# Mutations in a minibinder against Bacillus subtilis YjpA

The target was the uncharacterized protein YjpA from Bacillus subtilis.

Target sequence: MYTYLMLTMRTEKFNQEHVAGHYEFLDRLQAEKRLKMFGPFSDATGGAYVIEADSLEEAAEIGHADPLVASGSSELTIKEWKLKK

Starting binder sequence: SNRPGDTPEERERRREGRARALRVFFWEVEDAYDSFKFNLEEGLKAGSLRKIEKAIRQFIKDLATILRAYMRQLARIP

Predicted complex (target, then binder):
Amino acid sequence: MYTYLMLTMRTEKFNQEHVAGHYEFLDRLQAEKRLKMFGPFSDATGGAYVIEADSLEEAAEIGHADPLVASGSSELTIKEWKLKK
Amino acid sequence: SNRPGDTPEERERRREGRARALRVFFWEVEDAYDSFKFNLEEGLKAGSLRKIEKAIRQFIKDLATILRAYMRQLARIP
């Protein structure tokens, strides 16, 4: 298991209608014990969430199921993150 | 709609579902308010009544969208 930062920055196609689905998607990740933290940036440009996955490929498969990403409302960037205290 | 037999576990799941729906509603309102604050501040800095009006209209539209999403979530709870 590795830690992945899932950055979801808003595009010009951003629409509020997909945000509830994004939170439902995060709820599913939480139920699977994959979701570590999440939240919007205070400047309203997007948000991020942190997951555990076995690989970057798995993290990408997970992240592309996010309604924000699938709808084009946000662009996904993924970084494997070696967290320090 | 059709509801399964009503055990203590089923009542607890409904209660949890309603609590989650309200939590998401709160998060969406906070998200929309943050967007509104930045859009309003941009309009104020520019001295643009048009930008200020647009920020307010967008916030109202966002709240309507959020309310509809919340009501749909509640309606899906068995």

All structures and outcomes described here are computed predictions, and none was measured experimentally.

1. When Phe38Ala was introduced into the starting binder, the initial working design, predicted binding weakened. Binder Phe38, on helix 1, had only grazed the target loop at Asp43 and Ala44, yet without the ring the binder could not be placed reliably. A large side chain there may have mattered more than its light contact suggested.

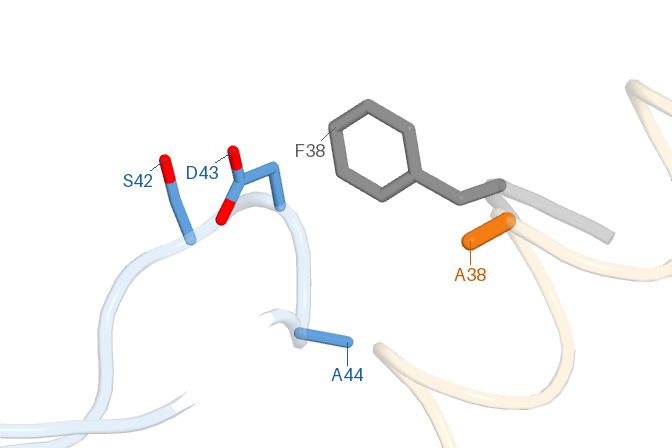
Phe38Ala, with the old side chain in gray, the new one in orange, and target Ser42, Asp43 and Ala44 in blue. Throughout, dashed lines are the polar contacts of just the one model drawn; a bond that most other predictions lack is treated as absent in the text.

2. With Trp27Ser, the binder ranked below the working design in predicted binding. Trp27, on helix 1, had rested against target Tyr23 and the target's own Phe38. The mutant gave no dependable complex, but a small polar serine would presumably leave that aromatic surface uncovered.

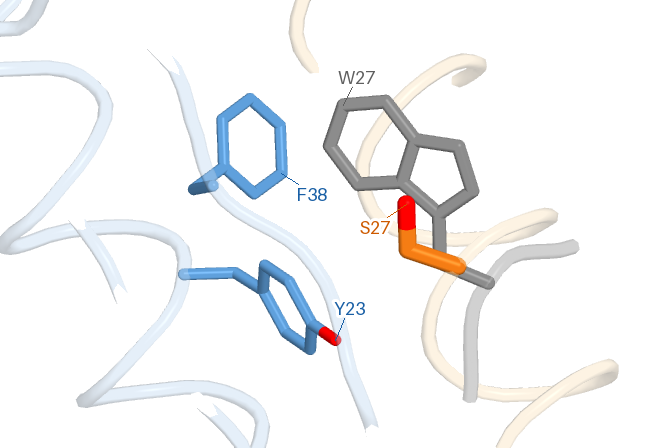
Trp27Ser beside target Tyr23 and Phe38.

3. The expected effect of Trp27Ile on affinity was detrimental. Again the binding mode was uncertain. Since isoleucine is hydrophobic, greasiness alone seemed insufficient opposite target Tyr23 and Phe38, which probably suited a broad, flat ring better than a short, branched side chain. Trp27 stayed.

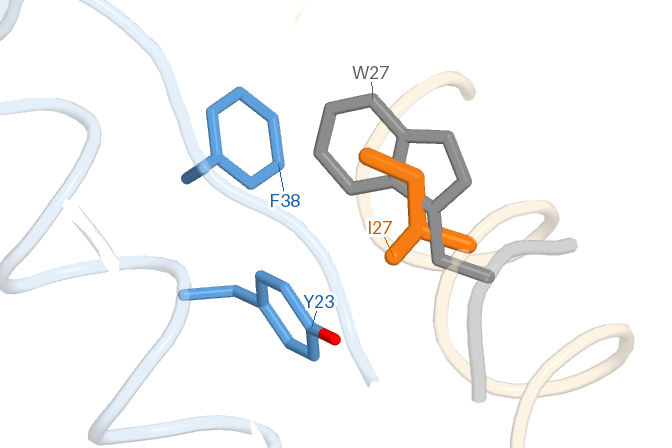
Trp27Ile beside target Tyr23 and Phe38.

4. In the model, Asp34Val/Ile66Leu made the binder less sticky toward the target. Asp34, on helix 1, had brushed target Ser42 and Ala44, while Ile66, on helix 2, had leaned on target Gln16. With no trustworthy structure for the double mutant, the loss could not be assigned to either change, and neither was kept.

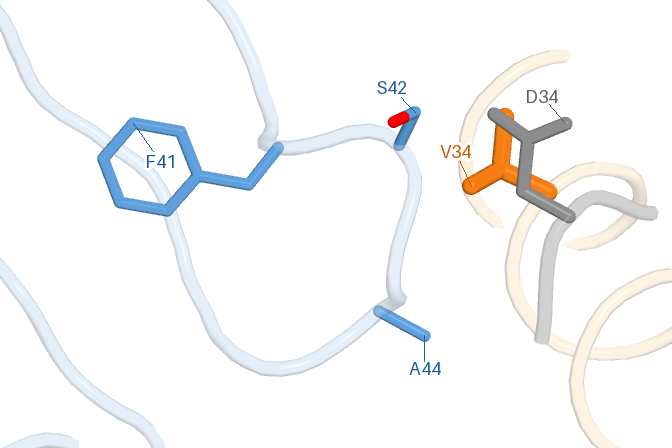
Asp34Val with target Phe41, Ser42 and Ala44.

5. For Ala69Leu, the prediction was that binding held. The longer side chain on helix 2 approached target Glu17 as well as Ala20 but engaged neither firmly. Elsewhere, binder Arg20 gained contact with target Glu24 and a salt bridge to Asp27, while binder Glu28 lost target Val19. These shifts brought no net advantage, so the working design was unchanged.

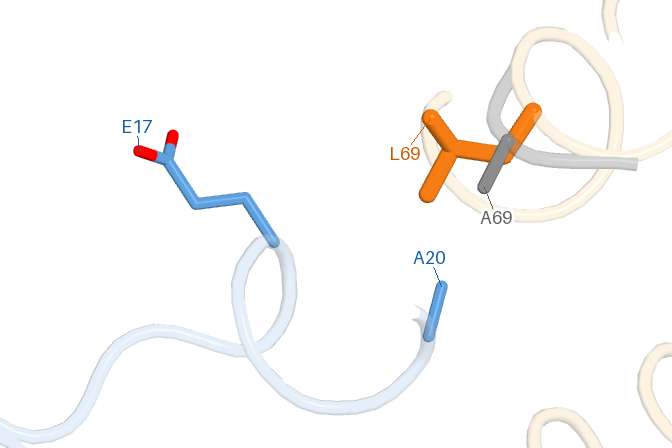
Ala69Leu with target Glu17 and Ala20.

6. When Asp31Trp/Phe38Arg/Thr65His was introduced, predicted binding was essentially unchanged. Originally Asp31, on helix 1, had hydrogen-bonded to target Tyr23, binder Phe38 had skimmed the target loop, and Thr65, on helix 2, had lain against target Gln16 and Glu17. The mutant's placement was uncertain, so the tie said little about any single substitution. None was retained.

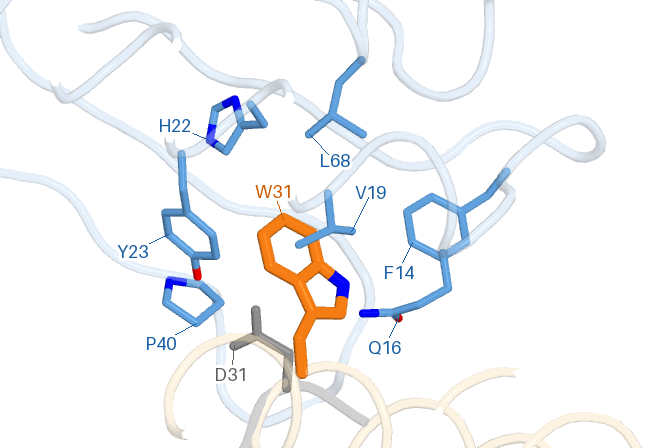
Asp31Trp among target residues including Phe14, Val19, Tyr23 and Pro40.

7. With Glu28Phe/Ile66Leu, the binder fell below the working design in predicted binding. Glu28, on helix 1, had contacted target Val19, Ala20 and Tyr23, and Ile66 had met target Gln16. No reliable arrangement emerged for their replacements. Phenylalanine may have been too bulky, but Ile66Leu was also present in trial 4 and was an equally plausible cause.

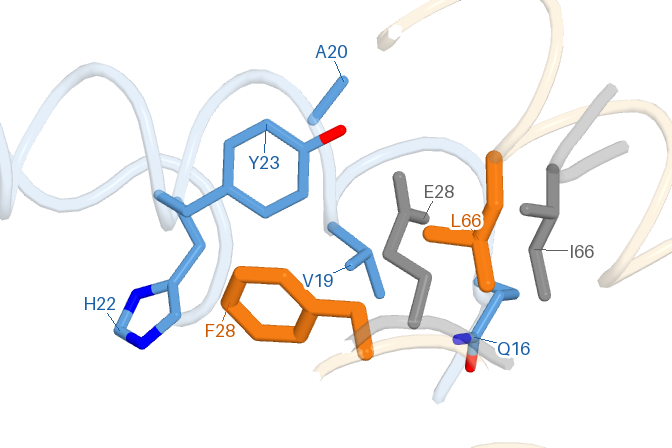
Glu28Phe/Ile66Leu with target Gln16, Val19, Ala20, His22 and Tyr23.

8. The computed effect of Glu28Thr/Ser35Thr/Thr65Ile on affinity was strongly beneficial, and this became the working design. Thr28 kept contact with target Val19 and Ala20 and gave up Tyr23, plausibly sparing the cost of holding a carboxylate against a nonpolar patch. On the same helix, Thr35 exchanged serine's hydrogen bond to target Arg10 for contact with Ala44. Ile65 lay against target Gln16 and Glu17 as threonine had, offering more hydrocarbon to their aliphatic stems. Binder Arg20 also gained a salt bridge to target Asp27, and binder Val24 reached target Glu24. Because the mutations came together, none could take the credit alone.

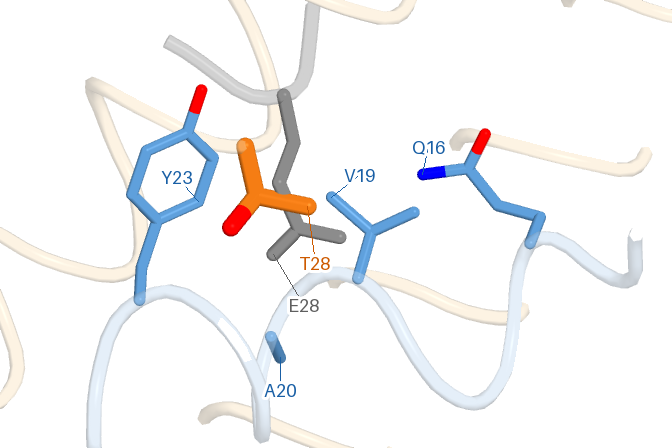
Glu28Thr with target Gln16, Val19, Ala20 and Tyr23.

9. In the model, Phe38Tyr left the binder no more or less sticky. Binder Phe38 now sat against target Asp43, and tyrosine did the same. The added hydroxyl found no evident partner, and phenylalanine stayed.

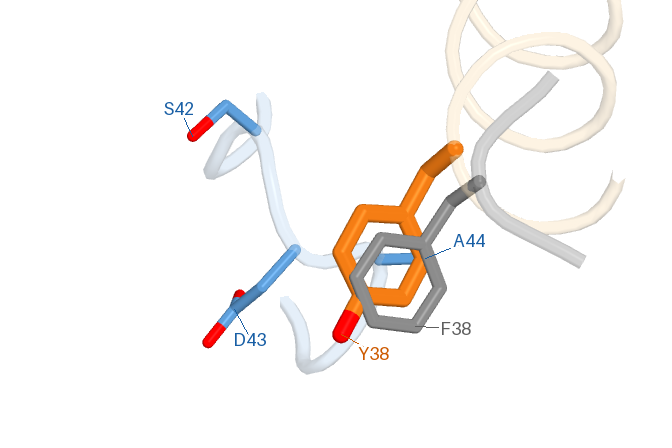
Phe38Tyr with target Ser42, Asp43 and Ala44.

10. For Arg23Tyr/Trp27Ile/Asp31Val, predicted binding worsened slightly. On helix 1, Tyr23 traded arginine's salt bridge to target Asp27 for contact with target Phe38. Ile27 retained target Tyr23 but lost Asp27 and Phe38. Val31 kept target Pro40 and added Val19, but gave up target Tyr23 and the hydrogen bond to it. Binder Arg20, Val24 and Thr35 also lost contacts, while target Gln16 gained a backbone hydrogen bond with binder Thr28 and contact with binder Ile66. The new contacts may have cushioned the losses, but the variant was set aside.

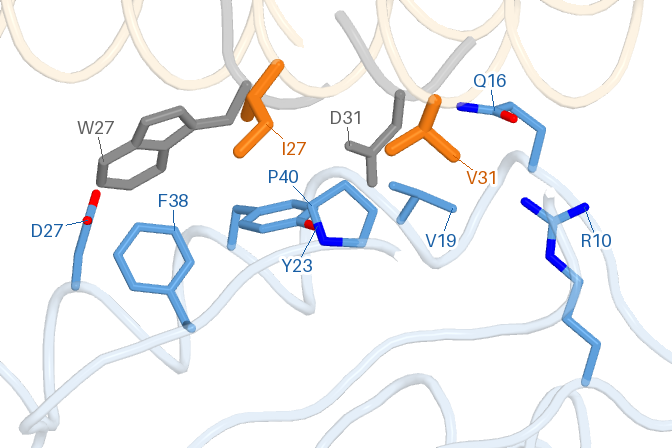
Asp31Val and Trp27Ile among target residues including Val19, Tyr23, Asp27, Phe38 and Pro40.

11. When Arg20Ser was introduced, predicted binding improved, and the mutation was carried forward. Arg20, on helix 1, had lain against target Asp27 and formed a salt bridge with it, whereas serine made a hydrogen bond to the same residue. A short donor may have satisfied the carboxylate without the cost of ordering a long, flexible side chain, particularly as binder Arg23 already offered a countercharge.

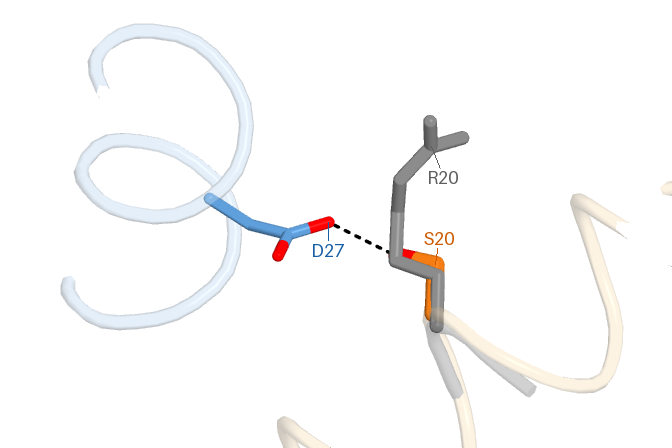
Arg20Ser opposite target Asp27.

12. With Arg3Lys/Gly17Ala/Phe38Tyr, the binder ranked alongside the working design in predicted binding. Position 3, in a loop, and position 17, on helix 1, made no persistent contact with the target before or after. Tyr38 preserved the ring's contact with target Asp43, and nothing was carried forward.

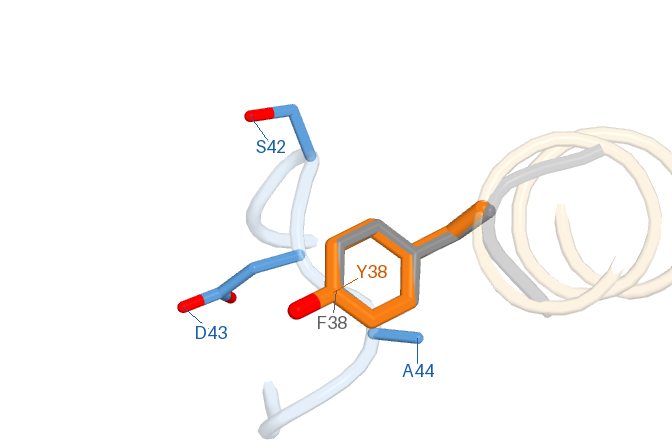
Phe38Tyr beside target Ser42, Asp43 and Ala44.

13. The expected effect of Thr28Ser/Gln73Ala on affinity was unfavorable. Thr28 had pressed against target Val19, whereas serine only skimmed it and its neighbors. On helix 2, Ala73 largely gave up glutamine's contact with target Glu24. A hydrogen bond from binder Thr35 to target Arg10 and contact between binder Ile66 and target Gln16 did not compensate. Losing threonine's methyl group was a plausible cause, though it was not isolated.

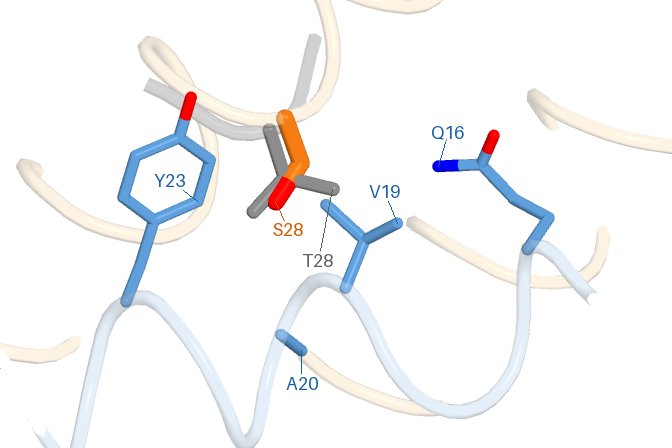
Thr28Ser with target Gln16, Val19, Ala20 and Tyr23.

14. In the model, Ile65Arg loosened the binder's grip. Isoleucine had covered target Gln16 and Glu17, while arginine kept only Glu17 and formed no salt bridge with it. Helix 1 gained contacts with target Gln16, Val19 and Ala20, but binder Thr35 and Phe38 lost target Ala44 and Asp43, respectively. Despite the nearby acid, position 65 seemed to profit more from nonpolar packing than from a complementary charge.

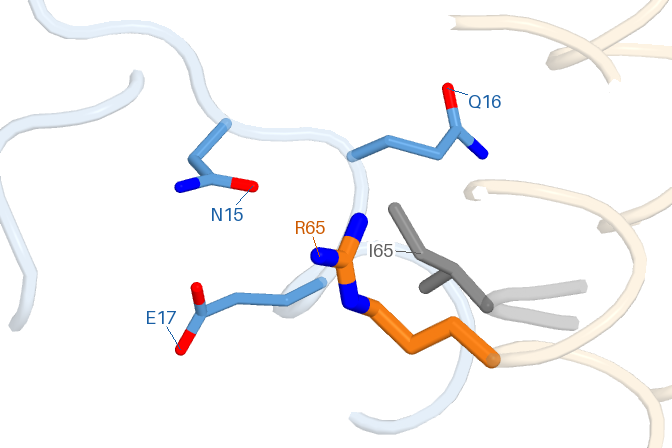
Ile65Arg with target Asn15, Gln16 and Glu17.

15. For Phe38Tyr, now tried alone in the Ser20 background, predicted binding held. Either ring rested against target Asp43, consistent with trials 9 and 12, and the working design kept phenylalanine.

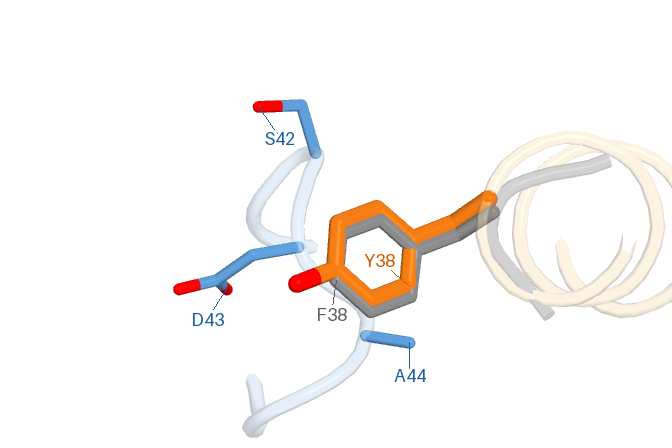
Phe38Tyr near target Ser42, Asp43 and Ala44.

16. When Trp27Phe/Thr35Phe/Arg76Leu was introduced, predicted binding weakened. Phe27 still met target Tyr23 and Phe38, and Phe35 still met target Ala44. On helix 2, however, Leu76 lost arginine's salt bridge to target Glu24 and found no lasting contact in its place. Binder Phe38 also came away from target Asp43. The missing ion pair was a reasonable suspect, although the smaller ring at 27 or the added bulk at 35 could have contributed.

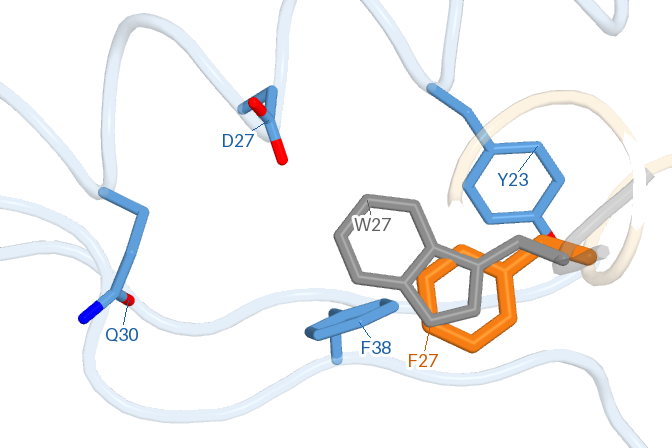
Trp27Phe with target Tyr23, Asp27, Gln30 and Phe38.

17. With Asp34Val/Gln73Ala, the binder ranked above the working design in predicted binding and replaced it. Asp34 had lacked a stable contact, whereas valine settled against target Pro40 and Ser42. Binder Thr28 gained target Ala20, and binder Asp31 gained target Val19 and a salt bridge to Arg10. Ala73 again drew back from target Glu24, so valine's nonpolar fit to proline looked the likelier contributor, though it was never tried alone. Each mutation had earlier belonged to a losing pair, a warning against judging a substitution by its company.

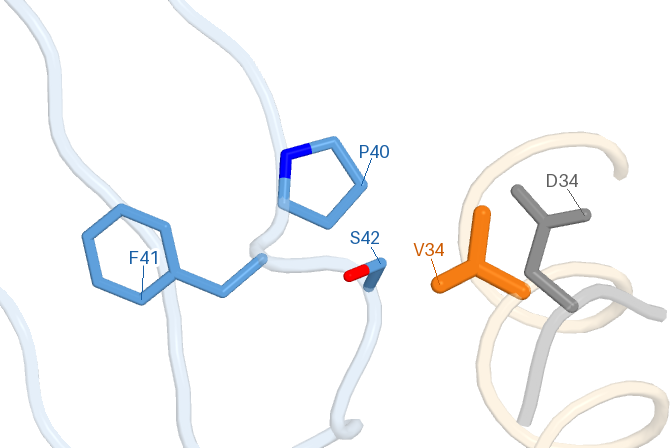
Asp34Val with target Pro40, Phe41 and Ser42.

18. Arg3Tyr/Trp27Tyr/Phe38Tyr had no appreciable effect on expected affinity and was not kept. Position 3 still made no lasting contact, and Tyr38 matched phenylalanine against target Asp43 and Ala44. Tyr27 lost tryptophan's contact with target Asp27 but kept Tyr23 and Phe38, suggesting that another aromatic ring could serve there.

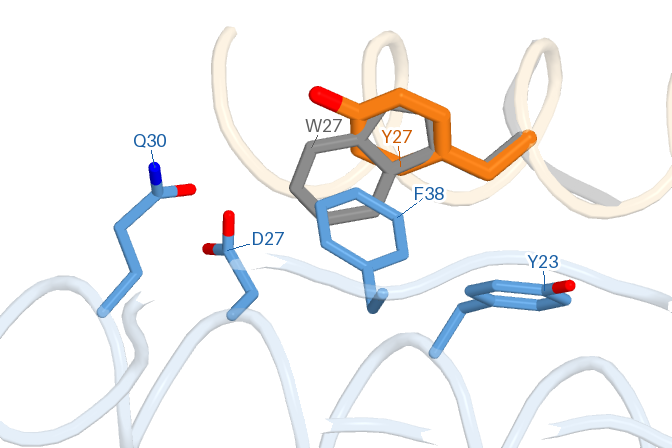
Trp27Tyr with target Tyr23, Asp27, Gln30 and Phe38.

19. In the model, Ser20Tyr/Asp31Trp made the binder far less sticky. Tyr20 lay against target Glu24 and Asp27 without serine's hydrogen bond. Trp31 kept target Val19, Tyr23 and Pro40 and extended to Phe14, Gly46 and Leu68, but forfeited the salt bridge to Arg10 and the hydrogen bond to Tyr23. Binder Trp27, Val34 and Thr35 each lost contact with a target neighbor. The extra bulk apparently could not repay the lost polar bonds and disturbed packing. Asp31Trp had been part of a tie in trial 6, so the penalty may have depended on Tyr20 or on this later interface.

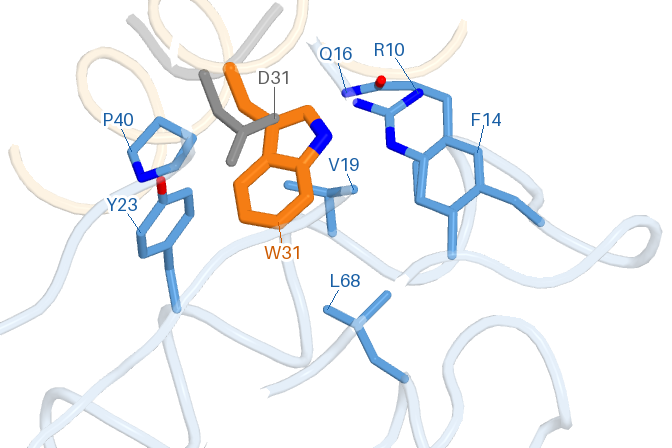
Asp31Trp among target residues including Arg10, Phe14, Val19, Tyr23 and Pro40.

The best design overall came from trial 17. It carried Arg20Ser/Glu28Thr/Asp34Val/Ser35Thr/Thr65Ile/Gln73Ala, had a confidently modelled interface, and ranked far above the start in predicted binding.

Final binder sequence: SNRPGDTPEERERRREGRASALRVFFWTVEDAYVTFKFNLEEGLKAGSLRKIEKAIRQFIKDLAIILRAYMRALARIP

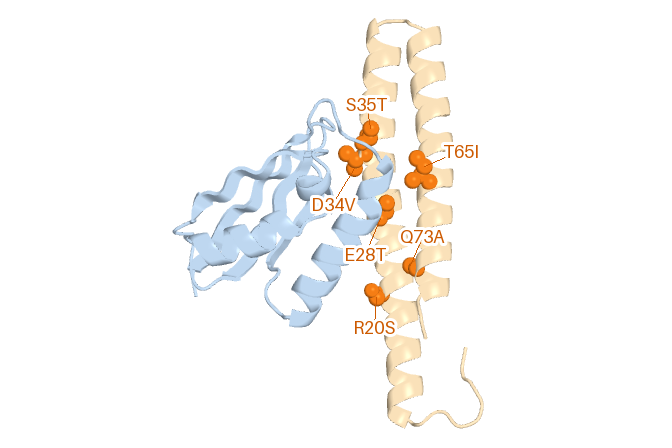
The final complex, with the target in pale blue, the binder in pale orange, and side chains that differ from the start as orange spheres.

The predictions favored an interface carried mainly by binder helix 1. At its center were an aromatic ring at 27, tryptophan or possibly tyrosine, against target Tyr23 and Phe38, and an aspartate at 31 bonded to target Arg10 and Tyr23. Compact, branched side chains surrounded them: Val24 and Thr28 against the target helix around Ala20, Val34 against target Pro40 and Ser42, and Thr35 against target Ala44, with a hydrogen bond to Arg10 in the final model. Phenylalanine and tyrosine served equally at 38. Target Asp27 was best met by a short hydrogen-bond donor at 20 alongside binder Arg23. On helix 2, the favored design set Asp62 against target Gln16, a nonpolar Ile65 across target Gln16 and Glu17, and Arg76 in a salt bridge with target Glu24.

The predictions argued against serine or isoleucine at 27, alanine at 38 and arginine at 65. Less directly, since the evidence came from combined mutations, they also discouraged serine or phenylalanine at 28, leucine at 66, removing the charge at 76, and replacing the polar residues at 20 and 31 together with bulky rings.